User: The target is an integration host factor-like helix-two turn-helix domain-containing protein from an Actinomycetota bacterium: MQNLFFKIDDARLIRQKRAEIKRDLKKGILTVQELFNKGSDKGIDYRKLISNMKLYEIIISLPDFGKVRTEKLMKKLNINYCKRLRGLGKNQERKFFQYFNIGSQINDSK

The starting binder is a nanobody: QVQLVESGGGLVQAGGSLRLSCAASGSISKYYRLGWYRQAPGKQRELVAAIARGDILIYADSVKGRFTLSRDNAKNTVYLQMNSLKPEDTAVYYCNVNSSLGYWGQGTQVTVSS

Co-folded model of the target and the binder:
Amino acid sequence: MQNLFFKIDDARLIRQKRAEIKRDLKKGILTVQELFNKGSDKGIDYRKLISNMKLYEIIISLPDFGKVRTEKLMKKLNINYCKRLRGLGKNQERKFFQYFNIGSQINDSK
Amino acid sequence: QVQLVESGGGLVQAGGSLRLSCAASGSISKYYRLGWYRQAPGKQRELVAAIARGDILIYADSVKGRFTLSRDNAKNTVYLQMNSLKPEDTAVYYCNVNSSLGYWGQGTQVTVSS
Repeated sequence: MQNLFFKIDDARLIRQKRAEIKRDLKKGILTVQELFNKGSDKGIDYRKLISNMKLYEIIISLPDFGKVRTEKLMKKLNINYCKRLRGLGKNQERKFFQYFNIGSQINDSK
Repeated sequence: QVQLVESGGGLVQAGGSLRLSCAASGSISKYYRLGWYRQAPGKQRELVAAIARGDILIYADSVKGRFTLSRDNAKNTVYLQMNSLKPEDTAVYYCNVNSSLGYWGQGTQVTVSS
């Protein structure tokens, strides 16, 4: 009983944090570039937290992305809607990062 | 694709004020994140201030109470009022507008002398 109850509470805390990420993306409080470059900000390891989220639910949370645009992008990147971040292949991750300019830092110009 | 031009930077004594402007070549009302970043020599670029959806204001802790972000949608311009400037505020200041993809200006130098 006690162990099951703690497992449920842990799952709800994880869902709450993921919901906060999606809300903050939708509001522009958090950008997709910031999400992937945060590391361990404010004691939260964002890459670990989001690793089991579907890429679809991250993209559709972005302000300019509704269902149609999200599906078109994922088709263009050859990424199945059911794919989770931890399950992206090397080429899929590269194309996703390139599309959103993730990892180039804040435009490290010369 | 929008082009952004920063202005208002320069040399100022500690305790002084500057007002940065970022003029956009098109409408800024379609972007959900508008703001300023800065990069000091040898450091990573950092967020200074942003206006998010619903006019939610975000400030870096180091500038809170001293800097004020605002916008004028009719002029397609974003402003950063910087008061009580300190030498550690010395940096190139970059305007950014973002929704899912971001666009950057070329930057304006701010130098605060002691």

How does it sit?

Model: All structures and binding outcomes here are computed predictions, not measurements. Numbering is sequential along each chain, with no antibody scheme.

In CDR1, binder Arg33 hydrogen-bonds to the backbone of target Gly28 and Ile29 and forms a salt bridge with target Glu34, which also bonds to framework Tyr37. CDR2 lies along target Lys26 to Ile29, while CDR3 reaches target Gln33, Asp64, Phe65 and Phe100. Each mutant is compared with the parent, the best design so far.

User: What does p.Arg33Tyr/p.Asn98His do to the binder?

Model: Arg33 makes those polar bonds, while Asn98 only grazes target Thr31 and Gln33. The pair is predicted to be severely damaging. No reliable pose emerges, plausibly because tyrosine cannot replace arginine's charge, though either substitution could contribute.

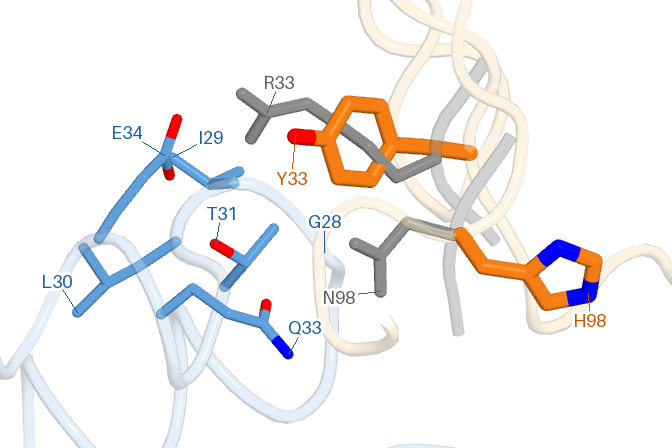
Substitutions p.Arg33Tyr/p.Asn98His overlaid on the parent's pose, with old side chains gray, new ones orange and target residues, including Gly28, Ile29 and Glu34, blue. Each close-up shows one of several predicted models, with close polar atoms joined by dashes; a bond that most other predictions lack is treated as absent in the text.

User: And p.Tyr32Lys?

Model: Tyr32 rests on target Pro63. Lysine is predicted to be advantageous, and this mutant becomes the parent. It keeps that contact and adds a salt bridge to target Asp64, a likely source of the gain.

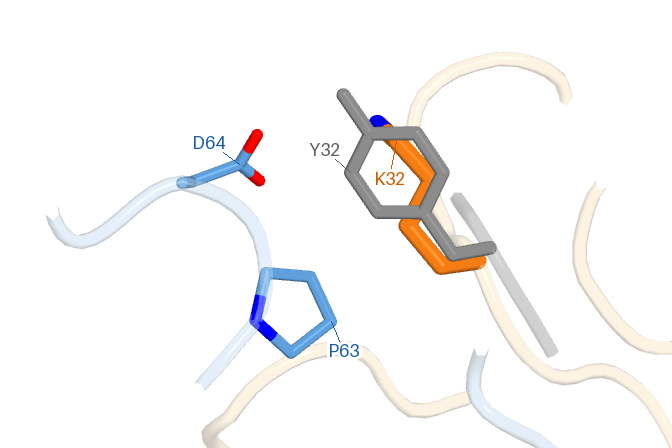
Substitution p.Tyr32Lys beside target Pro63 and Asp64.

User: What about p.Arg53Asp/p.Ser100Thr?

Model: Arg53 pairs backbones with target Lys27. Ser100 bonds through its backbone to target Gln33 and touches target Leu62, Phe65 and Phe100. The prediction is damaging. Asp53 keeps arginine's contacts, but Thr100 loses Gln33 and Phe65, and binder Tyr37 releases target Glu34. Threonine's branching may strain the loop.

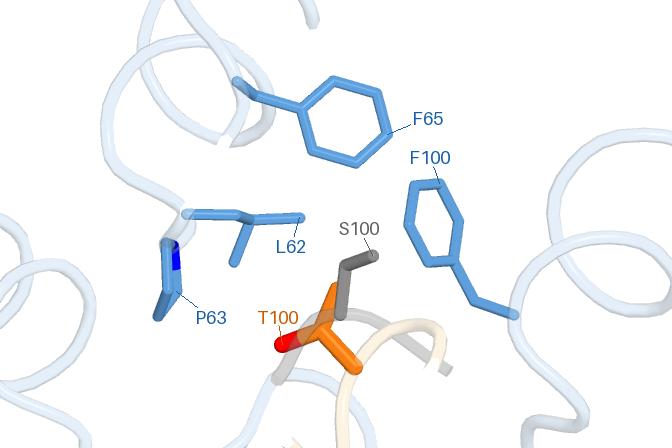
Substitution p.Ser100Thr near target Leu62, Phe65 and Phe100.

User: And p.Arg53Asp/p.Ser100Gly?

Model: Starting from the same contacts, this pair is predicted to be advantageous, and both substitutions carry forward. Gly100 gives up serine's packing but keeps the bond to target Gln33, while binder Lys32 loses its salt bridge. Only position 100 differs from the previous mutant, so glycine outperforms threonine, perhaps through backbone flexibility.

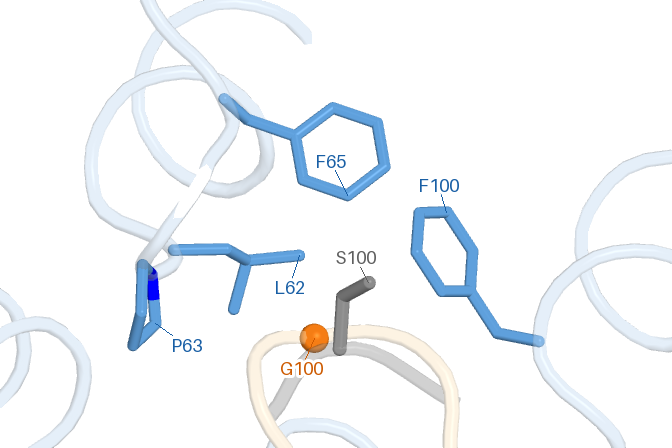
Substitution p.Ser100Gly near target Leu62, Phe65 and Phe100.

User: How does p.Ile56Leu/p.Gly102Asn fare?

Model: Ile56 lies against target Ile29, and Gly102 skims target Gln33. The mutant is predicted to be tolerated, with no real gain, so the parent stays. Leu56 makes the same hydrophobic contact, and Asn102 merely brushes the target, which may be why little changes.

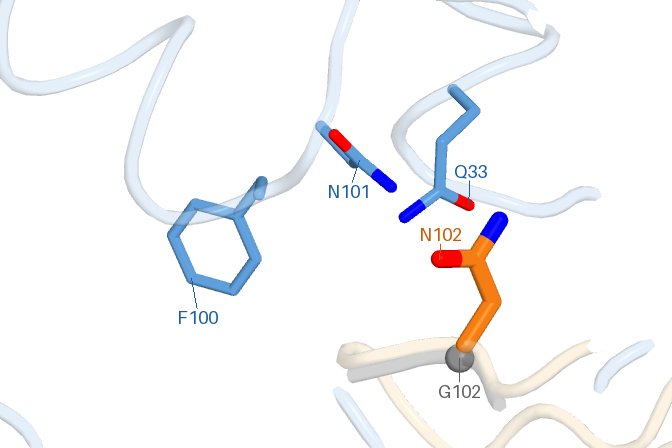
Substitution p.Gly102Asn near target Gln33, Phe100 and Asn101.

User: What about p.Asp53Trp/p.Gly100Trp?

Model: Asp53 and Gly100 bond through their backbones to target Lys27 and Gln33, respectively. Severe damage is predicted, and the binder cannot be placed with confidence. One or both bulky rings may disturb those close approaches.

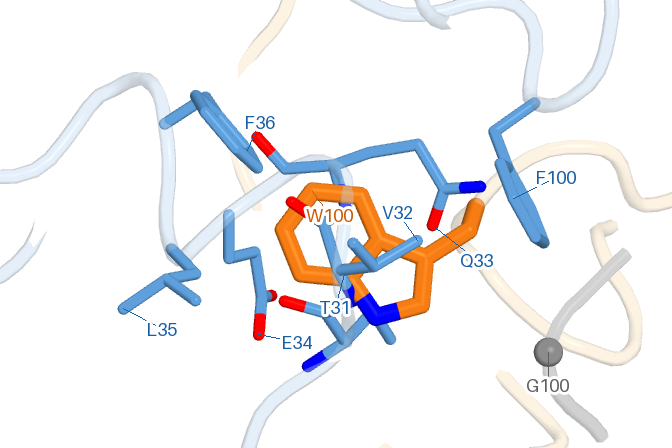
Substitution p.Gly100Trp overlaid on the parent's pose near target Val32, Gln33 and Phe100.

User: And p.Ser99Trp?

Model: Ser99 sits against target Asp64. This substitution alone is predicted to be highly damaging. There is no dependable pose to inspect, but a large, rigid ring probably fits poorly here.

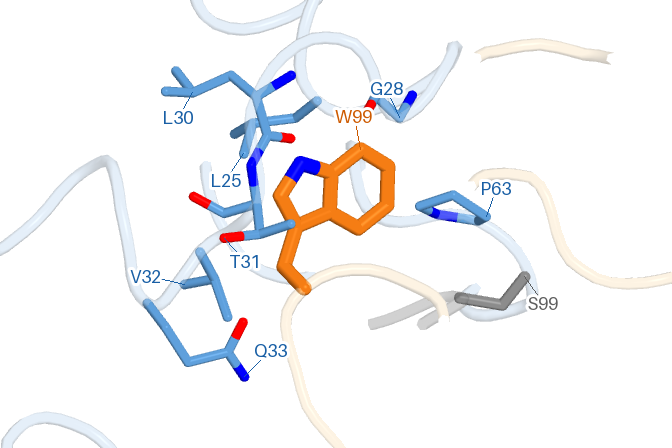
Substitution p.Ser99Trp overlaid on the parent's pose near target Thr31, Val32 and Pro63.

User: What does p.Ser99Arg/p.Gly100Val do?

Model: Ser99 touches target Asp64, and Gly100 bonds to target Gln33. The pair is predicted to be damaging. Arg99 gains a salt bridge to Asp64 and Val100 meets target Pro63, Phe65 and Phe100, but binder Leu101 leaves target Tyr99. The new contacts may come at the expense of the loop's fit.

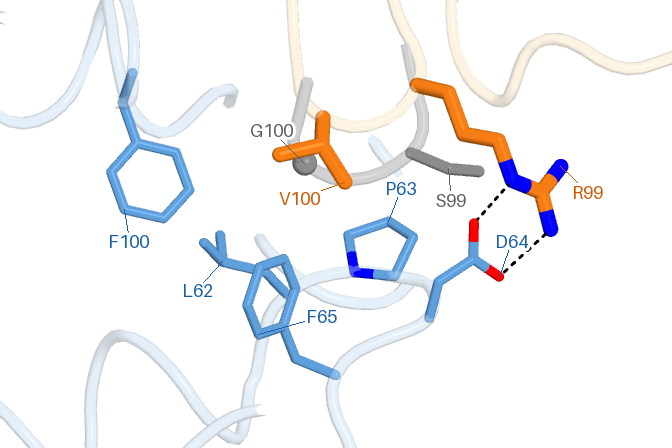
Substitutions p.Ser99Arg/p.Gly100Val near target Asp64, Phe65 and Phe100.

User: And p.Gly102Tyr?

Model: Gly102 scarcely reaches target Gln33. Tyrosine comes out as damaging in the prediction. It leans on target Gln33 and Asn101 and hydrogen-bonds to the latter's backbone, so the contacts do not explain the result.

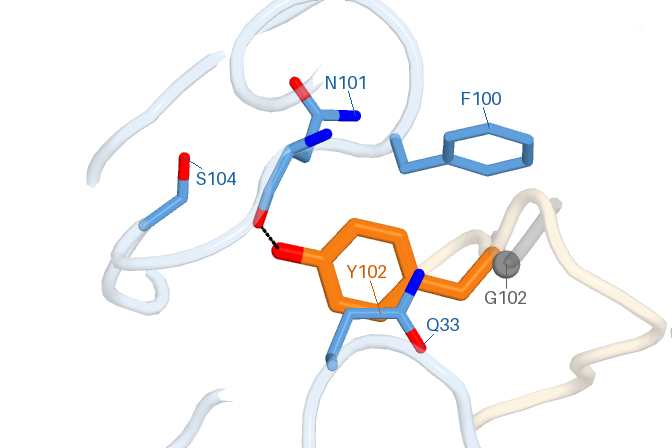
Substitution p.Gly102Tyr beside target Gln33 and Asn101.

User: How about p.Gly100Tyr/p.Leu101Ile?

Model: Gly100 bonds to target Gln33, and Leu101 nestles against target Tyr99 and Phe100. The pair is predicted to be tolerated, leaving the parent in place. Binder Tyr100 keeps the backbone bond, covers target Leu62, Phe65 and Phe100, and hydrogen-bonds to target Arg69, while Ile101 loses target Tyr99. Gains and losses may cancel.

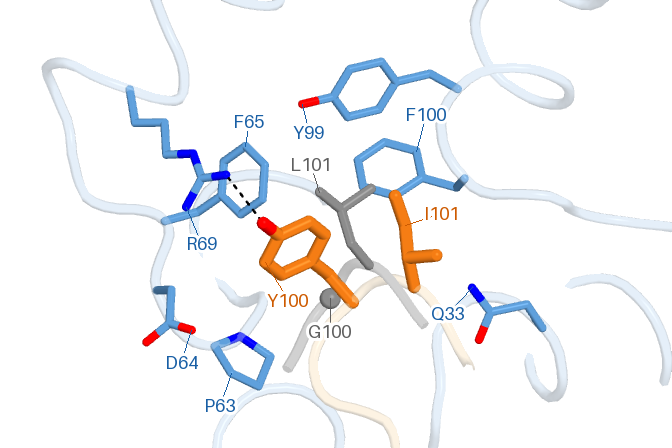
Substitutions p.Gly100Tyr/p.Leu101Ile near target Phe65, Arg69, Tyr99 and Phe100.

User: And p.Arg33Tyr/p.Leu101Ile?

Model: Arg33 engages target Gly28, Ile29, Thr31 and Glu34, and Leu101 touches target Tyr99 and Phe100. The predicted effect is severely damaging, with no trustworthy pose. Ile101 appeared in a tolerated mutant, whereas both Tyr33 mutants fare badly, so losing arginine is the likelier cause.

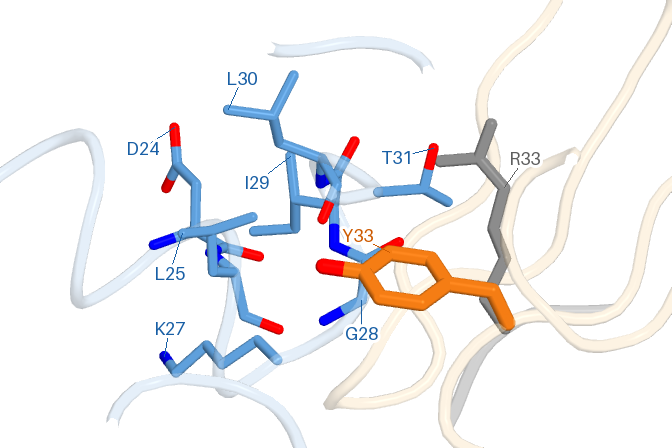
Substitution p.Arg33Tyr overlaid on the parent's pose near target Gly28, Ile29 and Thr31.

User: What about p.Ile58Leu/p.Gly102Ala?

Model: Ile58 rests on target Ile29, and Gly102 grazes target Gln33. Together the substitutions are predicted to be advantageous, giving a new parent. Leu58 and Ala102 keep the same partners, while binder Arg45 and Tyr94 leave target Ile106. These contacts do not explain the gain, and neither substitution can take sole credit.

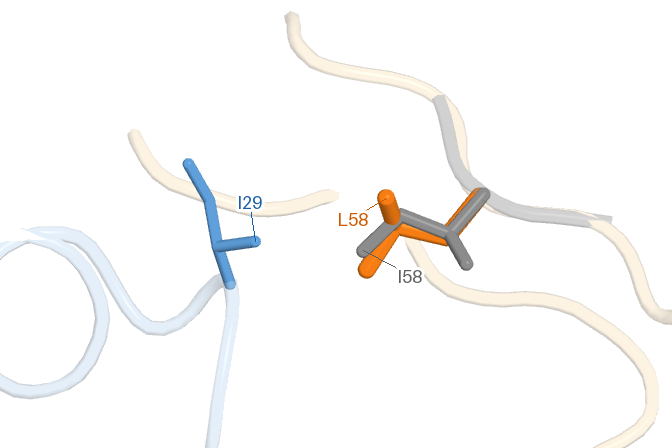
Substitution p.Ile58Leu beside target Ile29.

User: How does p.Asn98Pro/p.Ser99Tyr fare?

Model: In this parent, Asn98 touches target Thr31 and hydrogen-bonds to target Gln33, while Ser99 pairs backbones with target Asp64. The mutant is predicted to be highly damaging. The binder shifts, its Tyr99 settles against target Val32, Leu62 and nearby residues, and positions 98 and 100 lose their bonds to Gln33. Proline's rigidity, tyrosine's bulk or both may reshape CDR3.

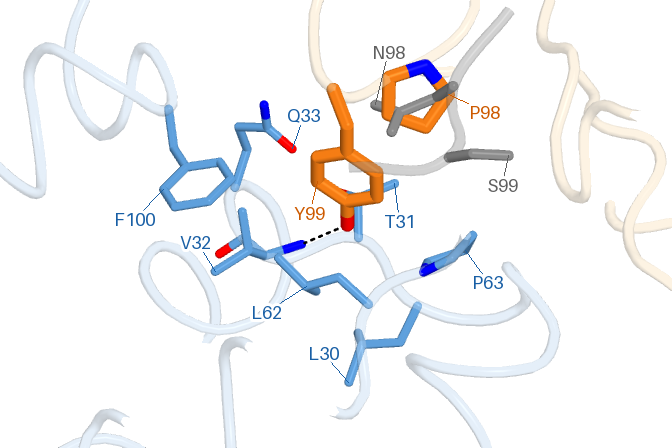
Substitutions p.Asn98Pro/p.Ser99Tyr near target Thr31, Val32 and Gln33, with the parent overlaid on the new pose.

User: And p.Leu58Lys/p.Gly100Ser?

Model: Leu58 contacts target Ile29, and Gly100 bonds to target Gln33. This combination is predicted to be damaging. The pose moves, Lys58 finds no lasting partner, and binder Ile56 also leaves Ile29, although Ser100 adds packing and a bond to target Asp64. Lysine may suit the hydrophobic contact poorly, but serine could also be responsible.

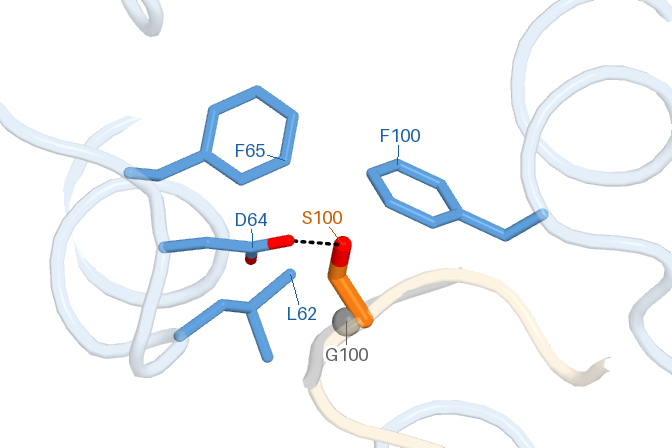
Substitution p.Gly100Ser near target Leu62, Asp64, Phe65 and Phe100.

User: What does p.Gly100Ser do alone?

Model: Gly100 offers just its backbone bond to target Gln33. Serine is predicted to be severely damaging, more so than when paired with Lys58. It keeps that bond and touches target Leu62 and Phe65, but binder Ser99 loses its hold on target Asp64. Glycine may permit a loop shape that positions its neighbour.

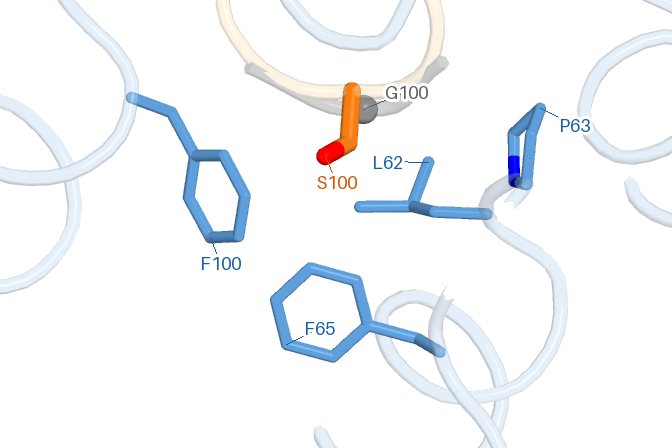
Substitution p.Gly100Ser near target Leu62, Pro63 and Phe65.

User: And p.Ser99Gln?

Model: Ser99 lies against target Asp64, bonded backbone to backbone. Glutamine is predicted to be tolerated and is not carried forward. It trades that bond for another hydrogen bond to Asp64 and touches target Pro63, apparently an even exchange.

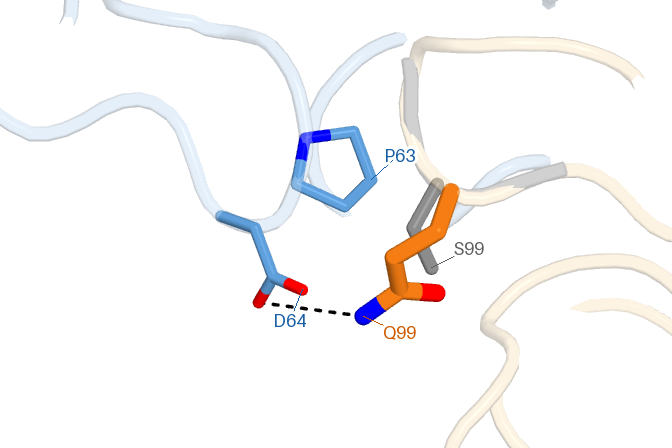
Substitution p.Ser99Gln beside target Pro63 and Asp64.

User: Which design is best overall?

Model: The one carrying p.Tyr32Lys/p.Arg53Asp/p.Ile58Leu/p.Ser100Gly/p.Gly102Ala. This set is predicted to be highly advantageous over the start, with a confidently modelled interface: QVQLVESGGGLVQAGGSLRLSCAASGSISKYKRLGWYRQAPGKQRELVAAIADGDILLYADSVKGRFTLSRDNAKNTVYLQMNSLKPEDTAVYYCNVNSGLAYWGQGTQVTVSS

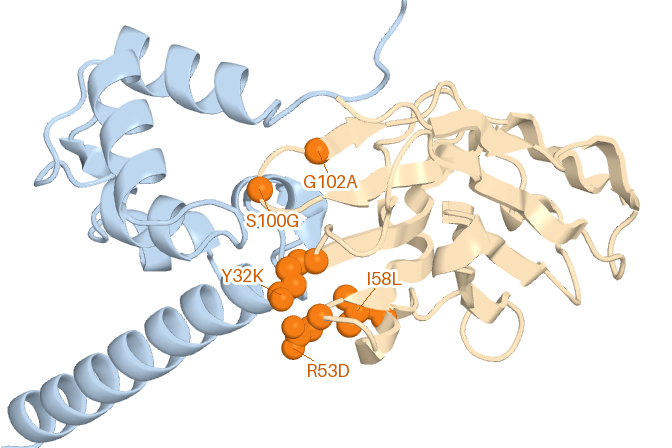
The final complex, with the target pale blue, the binder pale orange and side chains that differ from the start as orange spheres.

User: What does this target want from a binder?

Model: The predictions favor a polar anchor: binder Arg33 on target Gly28, Ile29 and Glu34, supported by binder Tyr37. They also favor lysine at binder position 32, beside target Pro63, although its salt bridge does not persist, and aliphatic residues at 56 and 58 around target Ile29. Binder position 53 holds target Lys27 as either arginine or aspartate.

In CDR3, they favor Asn98 bonding to target Gln33, serine or glutamine at 99 against target Asp64, glycine at 100, leucine at 101 against target Tyr99 and Phe100, and a small residue at 102.

They disfavor tyrosine at 33, aromatic rings at 99 or 102, and serine or threonine at 100, though tyrosine there is tolerated alongside Ile101. Extra contacts tend not to improve predicted binding when they displace existing hydrogen bonds.